# Recognition of a Mycoplasma HsdS subunit by a helical minibinder

The target was the HsdS component of a type I restriction-modification system from *Mycoplasma haematolamae*, possibly a single domain of it. In such systems, HsdS is the subunit that recognizes the DNA sequence.

Target sequence: MKLVELGEVIQIYKGRKPLNLSDSPDIGLLPYIDIDTLKTGTASQFARPDKCVLANQGDVLIVWDGASCGLVGRSPAGLVGSTLARIWSQELTTDYLFYYLKDKFLLLNTRTKGSTIPHLDKQILLGQKILLPSLNEQQKIVAPLVLLDAEGGASSDFKNSADFTKKQFSRKPLKAN

The starting binder had 64 residues and two helices.

Starting sequence: MEYTESELTYMYLQQVKGMLRVVLSDYEGRPLSPEQREGKEETEELLRETDREIEELEEEARAQ

Co-folded model of the target and the binder:
Amino acid sequence: MKLVELGEVIQIYKGRKPLNLSDSPDIGLLPYIDIDTLKTGTASQFARPDKCVLANQGDVLIVWDGASCGLVGRSPAGLVGSTLARIWSQELTTDYLFYYLKDKFLLLNTRTKGSTIPHLDKQILLGQKILLPSLNEQQKIVAPLVLLDAEGGASSDFKNSADFTKKQFSRKPLKAN
Amino acid sequence: MEYTESELTYMYLQQVKGMLRVVLSDYEGRPLSPEQREGKEETEELLRETDREIEELEEEARAQ
């Protein structure tokens, strides 16, 4: 397990505003995902995907521009809005990346760029340090959090996941070798 | 950069603590199902155990 800078392991895809937005769904149109969509799960605008950034269901999006910059959410499938960015990594699972970035909101929201409209400071984001265990270990670390966020998760499943996380702490005690 | 195993363990515990705290904050001030309440309580216990492990490492470091 090693500690790396976030910028070494992520890719950032800033959203784009489509040429034409419709207030109604139709054949060939995809939901346009803005901050309200990210918060509510419901899109009010739709567009053709031409030259847009796509998100799959559950992808990690971060607010890049505006008062809520640094806020992270899990996207519905659709077109990433111009004030948002999709964050992706080959080396980080989506769940691990999500909970990591969620913990960075206060830092990112208080250390903005721009004098009139706040913008996320990319240098601060990319300079954050992250532990890089295997993809399987990443999922085990966040499994209790995933179960807690899922409505109706079974207690035994949560208990087993929490016990695994505790055992990770115990495998390499400070004085053991 | 190379880190010792104890430094990596400390950083791991701090990262886990941060994730636990941010998830618990999502449950502030809202009604919970029985399953969510139980999961919240288990998460709070995990956070307390995480804090105990961190404190043990800090005490060991101060004794050096």
């Amino acid at each position: 397990m090693k500690l790396v800078e976030l910028g070494e392991v992520i890719q950032i895809y800033k959203g784009r505003k489509p040429l034409n937005l419709s207030d109604s769904p139709d054949i060939g149109l995809l939901p346009y995902i803005d901050i309200d969509t990210l918060k509510t799960g419901t899109a009010s605008q739709f567009a053709r995907p031409d030259k847009c950034v796509l998100a799959n269901q559950g992808d990690v999006l971060i607010v890049w521009d505006g008062a809520s910059c640094g806020l992270v959410g899990r996207s519905p499938a659709g077109l990433v809005g111009s004030t948002l960015a999709r964050i992706w990594s080959q080396e980080l699972t989506t769940d691990y990346l999500f909970y990591y970035l969620k913990d960075k909101f206060l830092l990112l929201n208080t250390r903005t760029k721009g004098s009139t409209i706040p913008h996320l400071d990319k240098q601060i984001l990319l300079g954050q340090k992250i532990l890089l265990p295997s993809l399987n270990e990443q999922q085990k670390i966040v499994a209790p959090l995933v179960l807690l966020d899922a409505e109706g998760g079974a207690s035994s499943d949560f208990k087993n996941s929490a016990d695994f996380t505790k055992k990770q702490f115990s495998r390499k005690p400070l004085k053991a070798n | 950069m190379e880190y010792t195993e104890s430094e990596l363990t400390y950083m791991y515990l701090q990262q886990v603590k941060g994730m636990l705290r941010v998830v618990l904050s999502d449950y502030e001030g809202r009604p919970l199902s029985p399953e969510q309440r139980e999961g919240k309580e288990e998460t709070e216990e995990l956070l307390r155990e995480t804090d105990r492990e961190i404190e043990e490492l800090e005490e060991e470091a101060r004794a050096q």

The target's site combined helical surfaces with adjoining strands. It offered aromatic rings (Tyr96, Tyr99, Tyr100), aliphatic side chains (Leu3, Leu131, Ile141, Leu145, Leu148) and charged groups (Lys102, Asp103, Asp149), along which the binder laid its first helix. All structures and binding effects described here came from computer models, and none was measured. Each mutant was compared with the parent sequence, meaning the best design up to that point.

## 1. Glu35 to Asp

In the Glu35 to Asp mutant, predicted recognition of the target was about equal to that of the parent sequence. Glu35, in the binder's second helix, had no persistent contact with the target, and Asp only grazed target Gly153 and Ser155. Shortening the side chain preserved its charge and apparently mattered little at this peripheral position. The substitution was not kept.

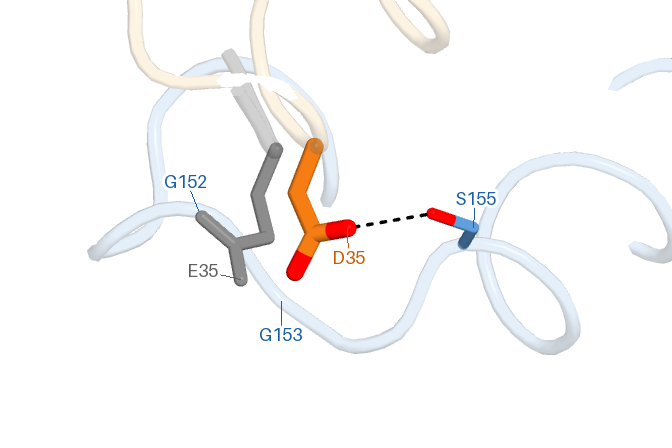
Binder Glu35 to Asp near target Gly152, Gly153 and Ser155, with the old side chain in gray, the new one in orange and target residues in blue. Only one of the repeated predictions is pictured each time, with dashes for its possible hydrogen bonds; the discussion ignores those that don't recur across predictions.

## 2. Met19 to Trp

For Met19 to Trp, the prediction was weaker binding than in the parent sequence. Met19, in the first helix, had rested against target Tyr96, Tyr99 and Tyr100, whereas the mutant could not be placed reliably on the target. A flexible methionine can adapt to a cluster of aromatic rings, and the rigid indole was probably too bulky for the same space. Met19 was retained.

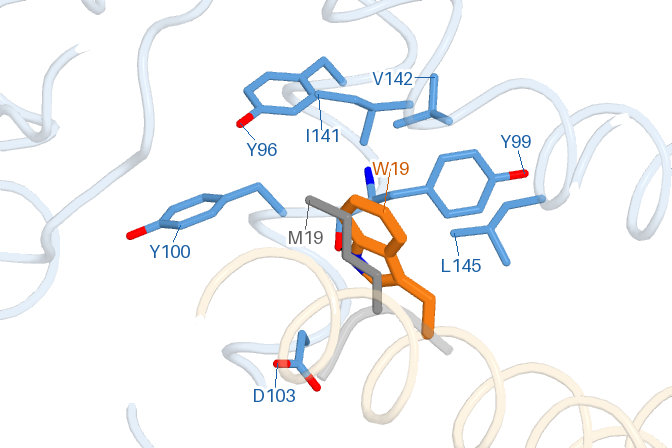
Binder Met19 to Trp among target residues including Tyr96, Tyr99 and Tyr100.

## 3. Met11 to Phe

With Met11 changed to Phe, the computed affinity held roughly steady. Both side chains reached from the first helix to target Leu3, suggesting that either hydrophobic group could serve there. Elsewhere, binder Tyr3 gained a hydrogen bond to target Lys129, and binder Val22 and Leu57 met target Tyr99 and Arg171, respectively. These additions brought no clear advantage, and Met11 stayed.

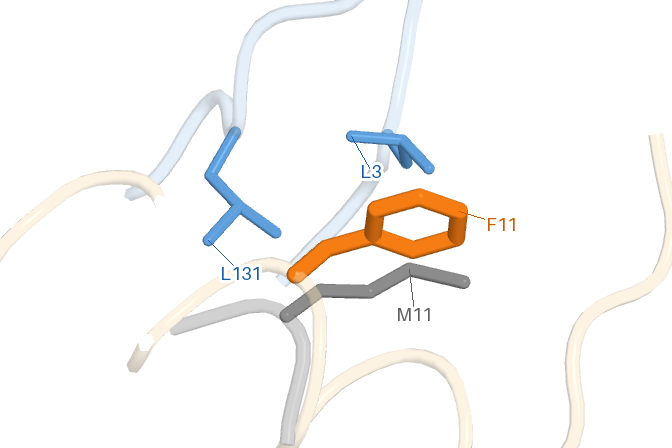
Binder Met11 to Phe beside target Leu3 and Leu131.

## 4. Tyr12 to Met

Replacing Tyr12 with Met gave what was predicted to be a far stronger binder. Tyr12, in the first helix, had lain against target Met1, Leu131 and Ile141. Methionine preserved these contacts and also reached target Pro133 and Phe169, while binder Glu42 met target Lys159. The pliable, nonpolar chain may have fitted this hydrophobic patch better than the ring did in that pose. The mutant became the parent sequence.

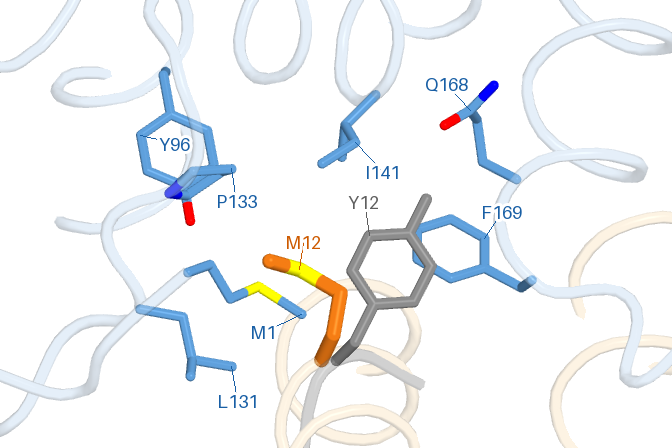
Binder Tyr12 to Met with target residues including Met1, Leu131, Pro133, Ile141 and Phe169.

## 5. Val22 to Thr

The Val22 to Thr mutant was expected to bind more strongly than the parent sequence. Val22, in the first helix, had sat against target Lys102 and Asp103. Threonine, which has nearly the same shape, kept both contacts and formed a hydrogen bond to Asp103. Exchanging a methyl group for a hydroxyl plausibly suited these charged neighbors.

Binder Tyr27 also gained a hydrogen bond to target Asp149, and binder Val23 traded target Leu148 for Lys102. The contact between binder Glu42 and target Lys159 disappeared. Thr22 was carried forward alongside Met12.

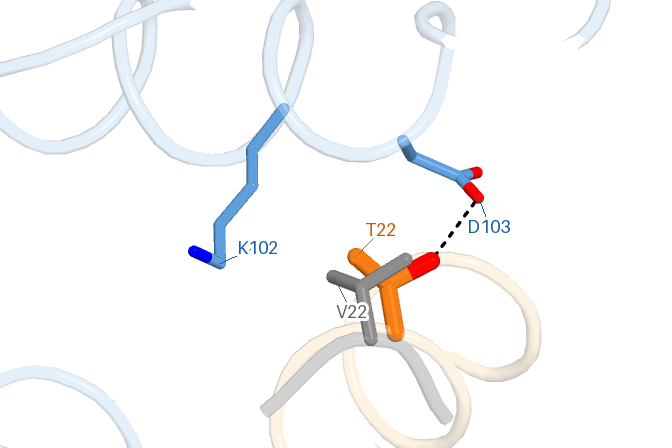
Binder Val22 to Thr beside target Lys102 and Asp103.

## 6. Leu8 to Ile

In the Leu8 to Ile mutant, modelled recognition was poorer than in the parent sequence. Leu8, in the first helix, had only brushed target Met1 and Leu131. Isoleucine made firmer contact with Met1, and binder Gln36 met target Gly152, so the contacts did not explain the decline. One possibility is that a side chain branched at the beta carbon suited the helix less well. Leu8 was retained.

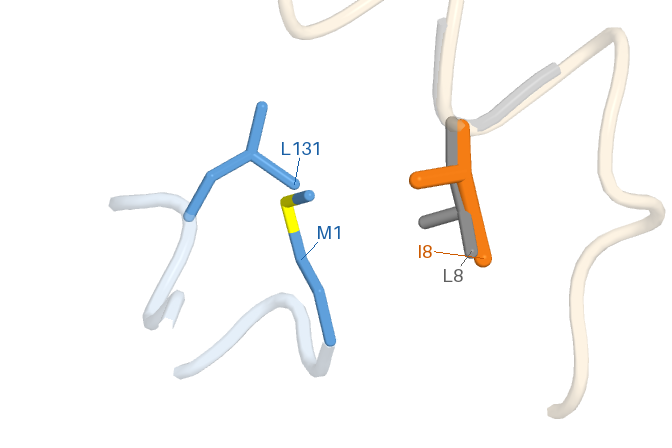
Binder Leu8 to Ile near target Met1 and Leu131.

## 7. Thr22 to Ala

For Thr22 to Ala, binding was predicted to be essentially unchanged. Alanine still touched target Lys102 and Asp103 but could not form the side-chain hydrogen bond. The pose shifted, bringing binder Met19 against target Leu145. Binder Val23 left target Lys102, and binder Tyr27 lost both its packing and its hydrogen bond with target Leu148.

The hydrogen bond to Asp103 therefore appeared dispensable. Taken together, the substitutions at position 22 suggested that a small or polar residue suited the charged pair better than valine did. Thr22 remained.

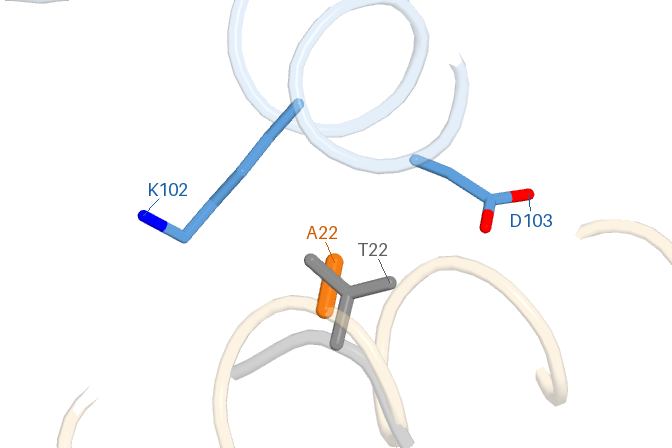
Binder Thr22 to Ala beside target Lys102 and Asp103.

## 8. Gln15 to Tyr

With Gln15 changed to Tyr, the predicted affinity fell sharply. From the first helix, Gln15 had formed hydrogen bonds to target Tyr96 and the backbone of target Leu131 while leaning on target Tyr100. The models gave no dependable binding arrangement for the mutant. An amide can donate and accept hydrogen bonds within a compact space, and the larger phenol presumably could not reproduce that geometry. Gln15 was kept.

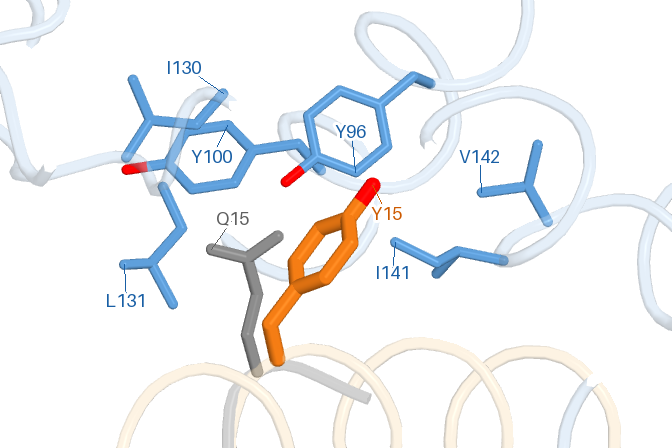
Binder Gln15 to Tyr, with the mutant laid onto the parent's pose near target Tyr96, Tyr100 and Leu131.

## 9. Met12 to Tyr and Glu56 to Met

Introducing Met12 to Tyr together with Glu56 to Met produced a stronger binder in the prediction. The restored tyrosine kept the contacts with target Met1, Leu131 and Pro133, gave up Ile141 and Phe169, and formed a hydrogen bond to target Glu137. Position 56, in the second helix, made no lasting contact with the target as either residue. The pose shifted, and binder Val16, Val23 and Glu38 gained contacts with target Ile141, Leu148 and Leu147, respectively.

Neither substitution was tested alone in this parent, so neither could be given the credit. Tyrosine had earlier fared much worse than methionine, which suggested that the preference at position 12 depended on the surrounding sequence and pose. The new parent sequence carried Tyr12, Thr22 and Met56.

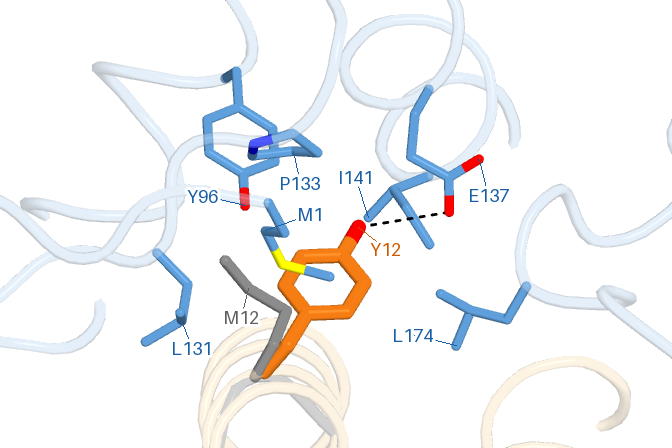
Binder Met12 to Tyr, with the old binder laid onto the new pose near target Met1, Leu131, Pro133 and Glu137.

## 10. Glu2 to Asn

The Glu2 to Asn mutant was computed to bind about as strongly as the parent sequence. Neither residue engaged the target consistently from the binder's N-terminal loop, so the loss of a charge there seemed of little consequence. The substitution was not adopted.

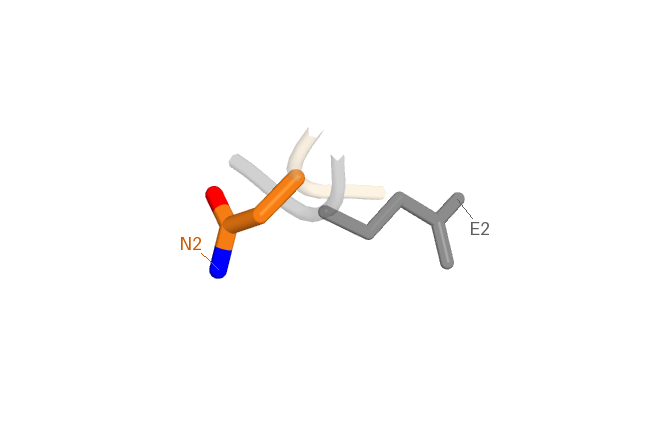
Binder Glu2 to Asn, with no target residue close enough to be drawn.

## 11. Glu53 to Met

In the Glu53 to Met mutant, predicted recognition was far poorer than in the parent sequence. Glu53, in the second helix, had no regular partner on the target, whereas methionine reached target Lys166 and Phe169 in a shifted pose. Binder Tyr12 gained target Ile141 but lost Pro133 and its hydrogen bond to Glu137. Binder Met11 left target Leu131, and binder Gln36 met target Glu151.

The new hydrophobic contact may have drawn the binder away from a better arrangement of its first helix, although losing the glutamate could itself have mattered. Glu53 was retained.

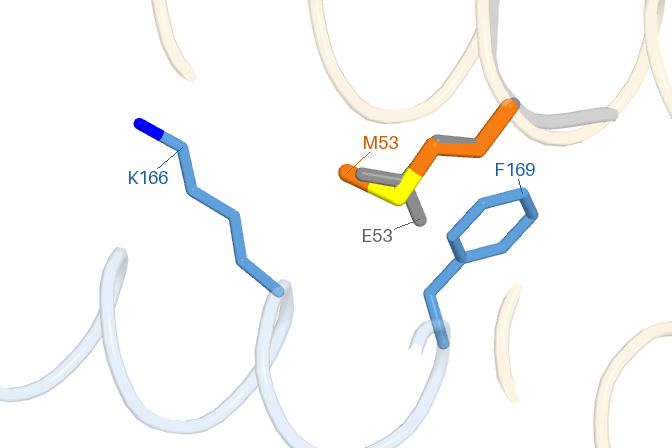
Binder Glu53 to Met, with the old binder laid onto the new pose near target Lys166 and Phe169.

## 12. Tyr12 to Asp and Glu53 to Lys

For Tyr12 to Asp combined with Glu53 to Lys, the prediction was greatly weakened binding. Tyr12 had covered target Met1, Leu131 and Pro133 and bonded to target Glu137, while Glu53 had stood clear of the interface. No trustworthy pose emerged for the mutant.

Aspartate would put a negative charge on a hydrophobic patch near Glu137, a plausible penalty. However, replacing Glu53 had already been costly by itself, so either substitution or both could have been responsible. Both were discarded.

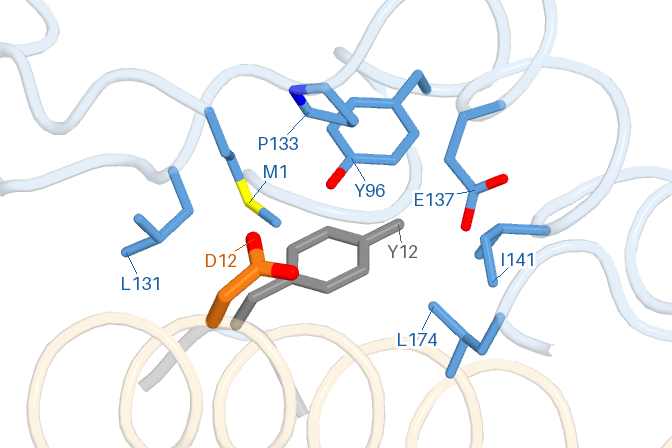
Binder Tyr12 to Asp, with the mutant laid onto the parent's pose near target Met1, Leu131, Pro133 and Glu137.

## 13. Val16 to Leu and Lys40 to Leu

With Val16 and Lys40 both changed to Leu, the modelled affinity dropped steeply. Val16, in the first helix, had fitted against target Ile141, which the larger leucine only skimmed. In the second helix, Leu40 contacted target Leu148 as Lys40 had done. Binder Tyr12 gained target Ile141 but lost its hydrogen bond to Glu137, while binder Met11 and Val23 lost target Leu3 and Leu148, respectively.

Added bulk at position 16 may have unsettled the first helix, but its effect could not be separated from the removal of the lysine. Neither substitution was kept.

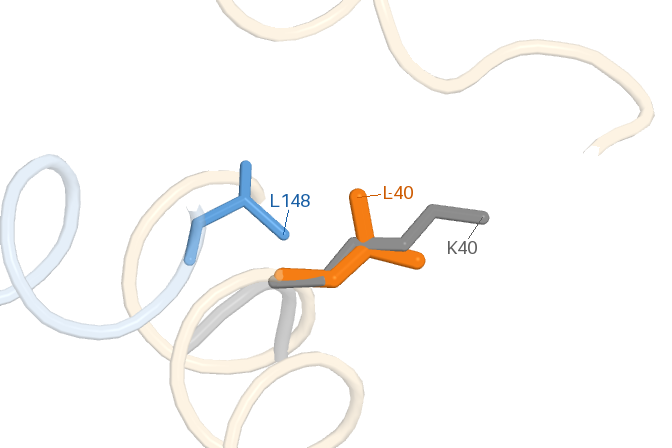
Binder Lys40 to Leu beside target Leu148.

## 14. Pro34 to Ile

Replacing Pro34 with Ile left what was expected to be an about equally good binder. Neither residue at this second-helix position maintained contact with the target, and a new contact between binder Tyr12 and target Glu137 brought no evident benefit. The proline ring was apparently not essential, but the parent sequence stood.

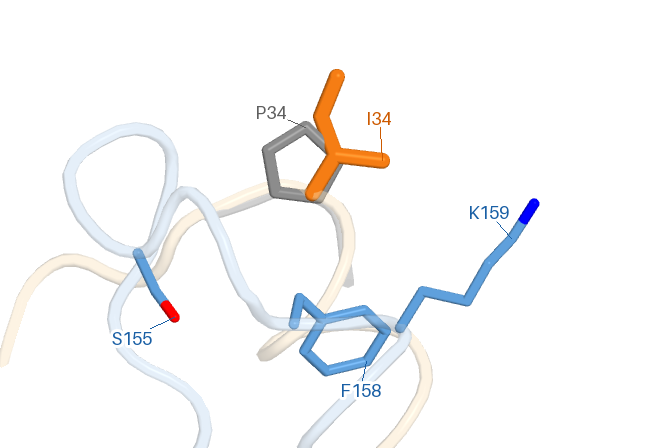
Binder Pro34 to Ile in the vicinity of target Ser155, Phe158 and Lys159.

## 15. Arg37 to Thr

The Arg37 to Thr mutant was predicted to bind far less strongly than the parent sequence. Neither side chain, in the second helix, had a stable contact with the target, so the contacts offered no explanation. Threonine favors helices less than arginine does and lacks its charge, and either difference could have acted indirectly. Arg37 was retained.

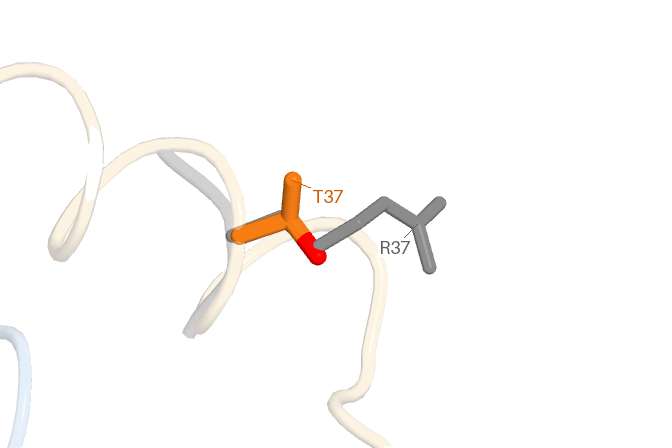
Binder Arg37 to Thr, with the old binder laid onto the new pose and no target residue close enough to be drawn.

## The resulting design

The best design overall was the ninth mutant. Because position 12 had returned to tyrosine, it differed from the start only by Val22 to Thr and Glu56 to Met. Its predicted binding was far better than that of the starting binder, and its interface was modelled with confidence.

Final sequence: MEYTESELTYMYLQQVKGMLRTVLSDYEGRPLSPEQREGKEETEELLRETDREIEMLEEEARAQ

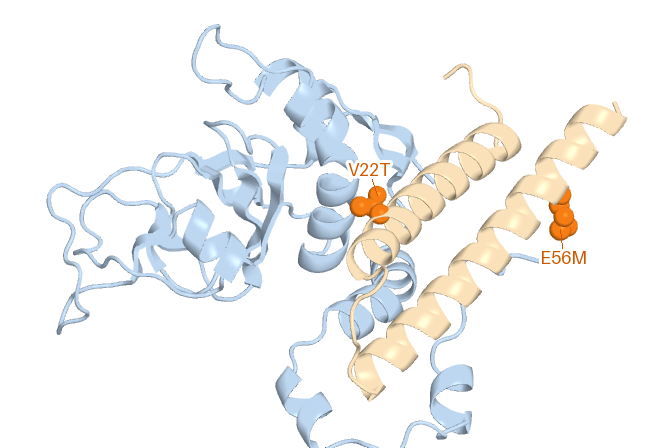
The whole final complex, with the target in pale blue, the binder in pale orange and the side chains that differ from the start as orange spheres.

## What the predictions favored

The binder's first helix carried most of the interface. At its center, the predictions favored the amide of Gln15, bonded to target Tyr96 and the Leu131 backbone, and flexible Met19 against the target's tyrosine cluster. Large aromatic replacements were disfavored at both.

Toward the helix's N-terminus, the target's patch around Met1, Leu3 and Leu131 suited Leu over Ile at binder position 8 and accepted Met or Phe at 11. Position 12 took Met or Tyr, depending on context. Binder Val16, Leu20 and Val23 covered target Ile141, Leu145 and Leu148. At the charged end of the site, the models favored Thr or Ala at binder position 22 and placed binder Asp26 in a salt bridge with target Lys102, with binder Tyr27 bonded to target Asp149 and the Leu148 backbone.

From the second helix, binder Gln36, Glu38, Lys40, Thr43 and Leu46 added support along the target's Ile141 to Leu148 stretch. The predictions also favored keeping binder Arg37 and Glu53, although neither held the target directly. Asp at 12, Lys at 53 and Leu at 16 or 40 warranted caution, but each had been tested only as part of a pair. Throughout, extra contacts alone were a poor guide to predicted affinity.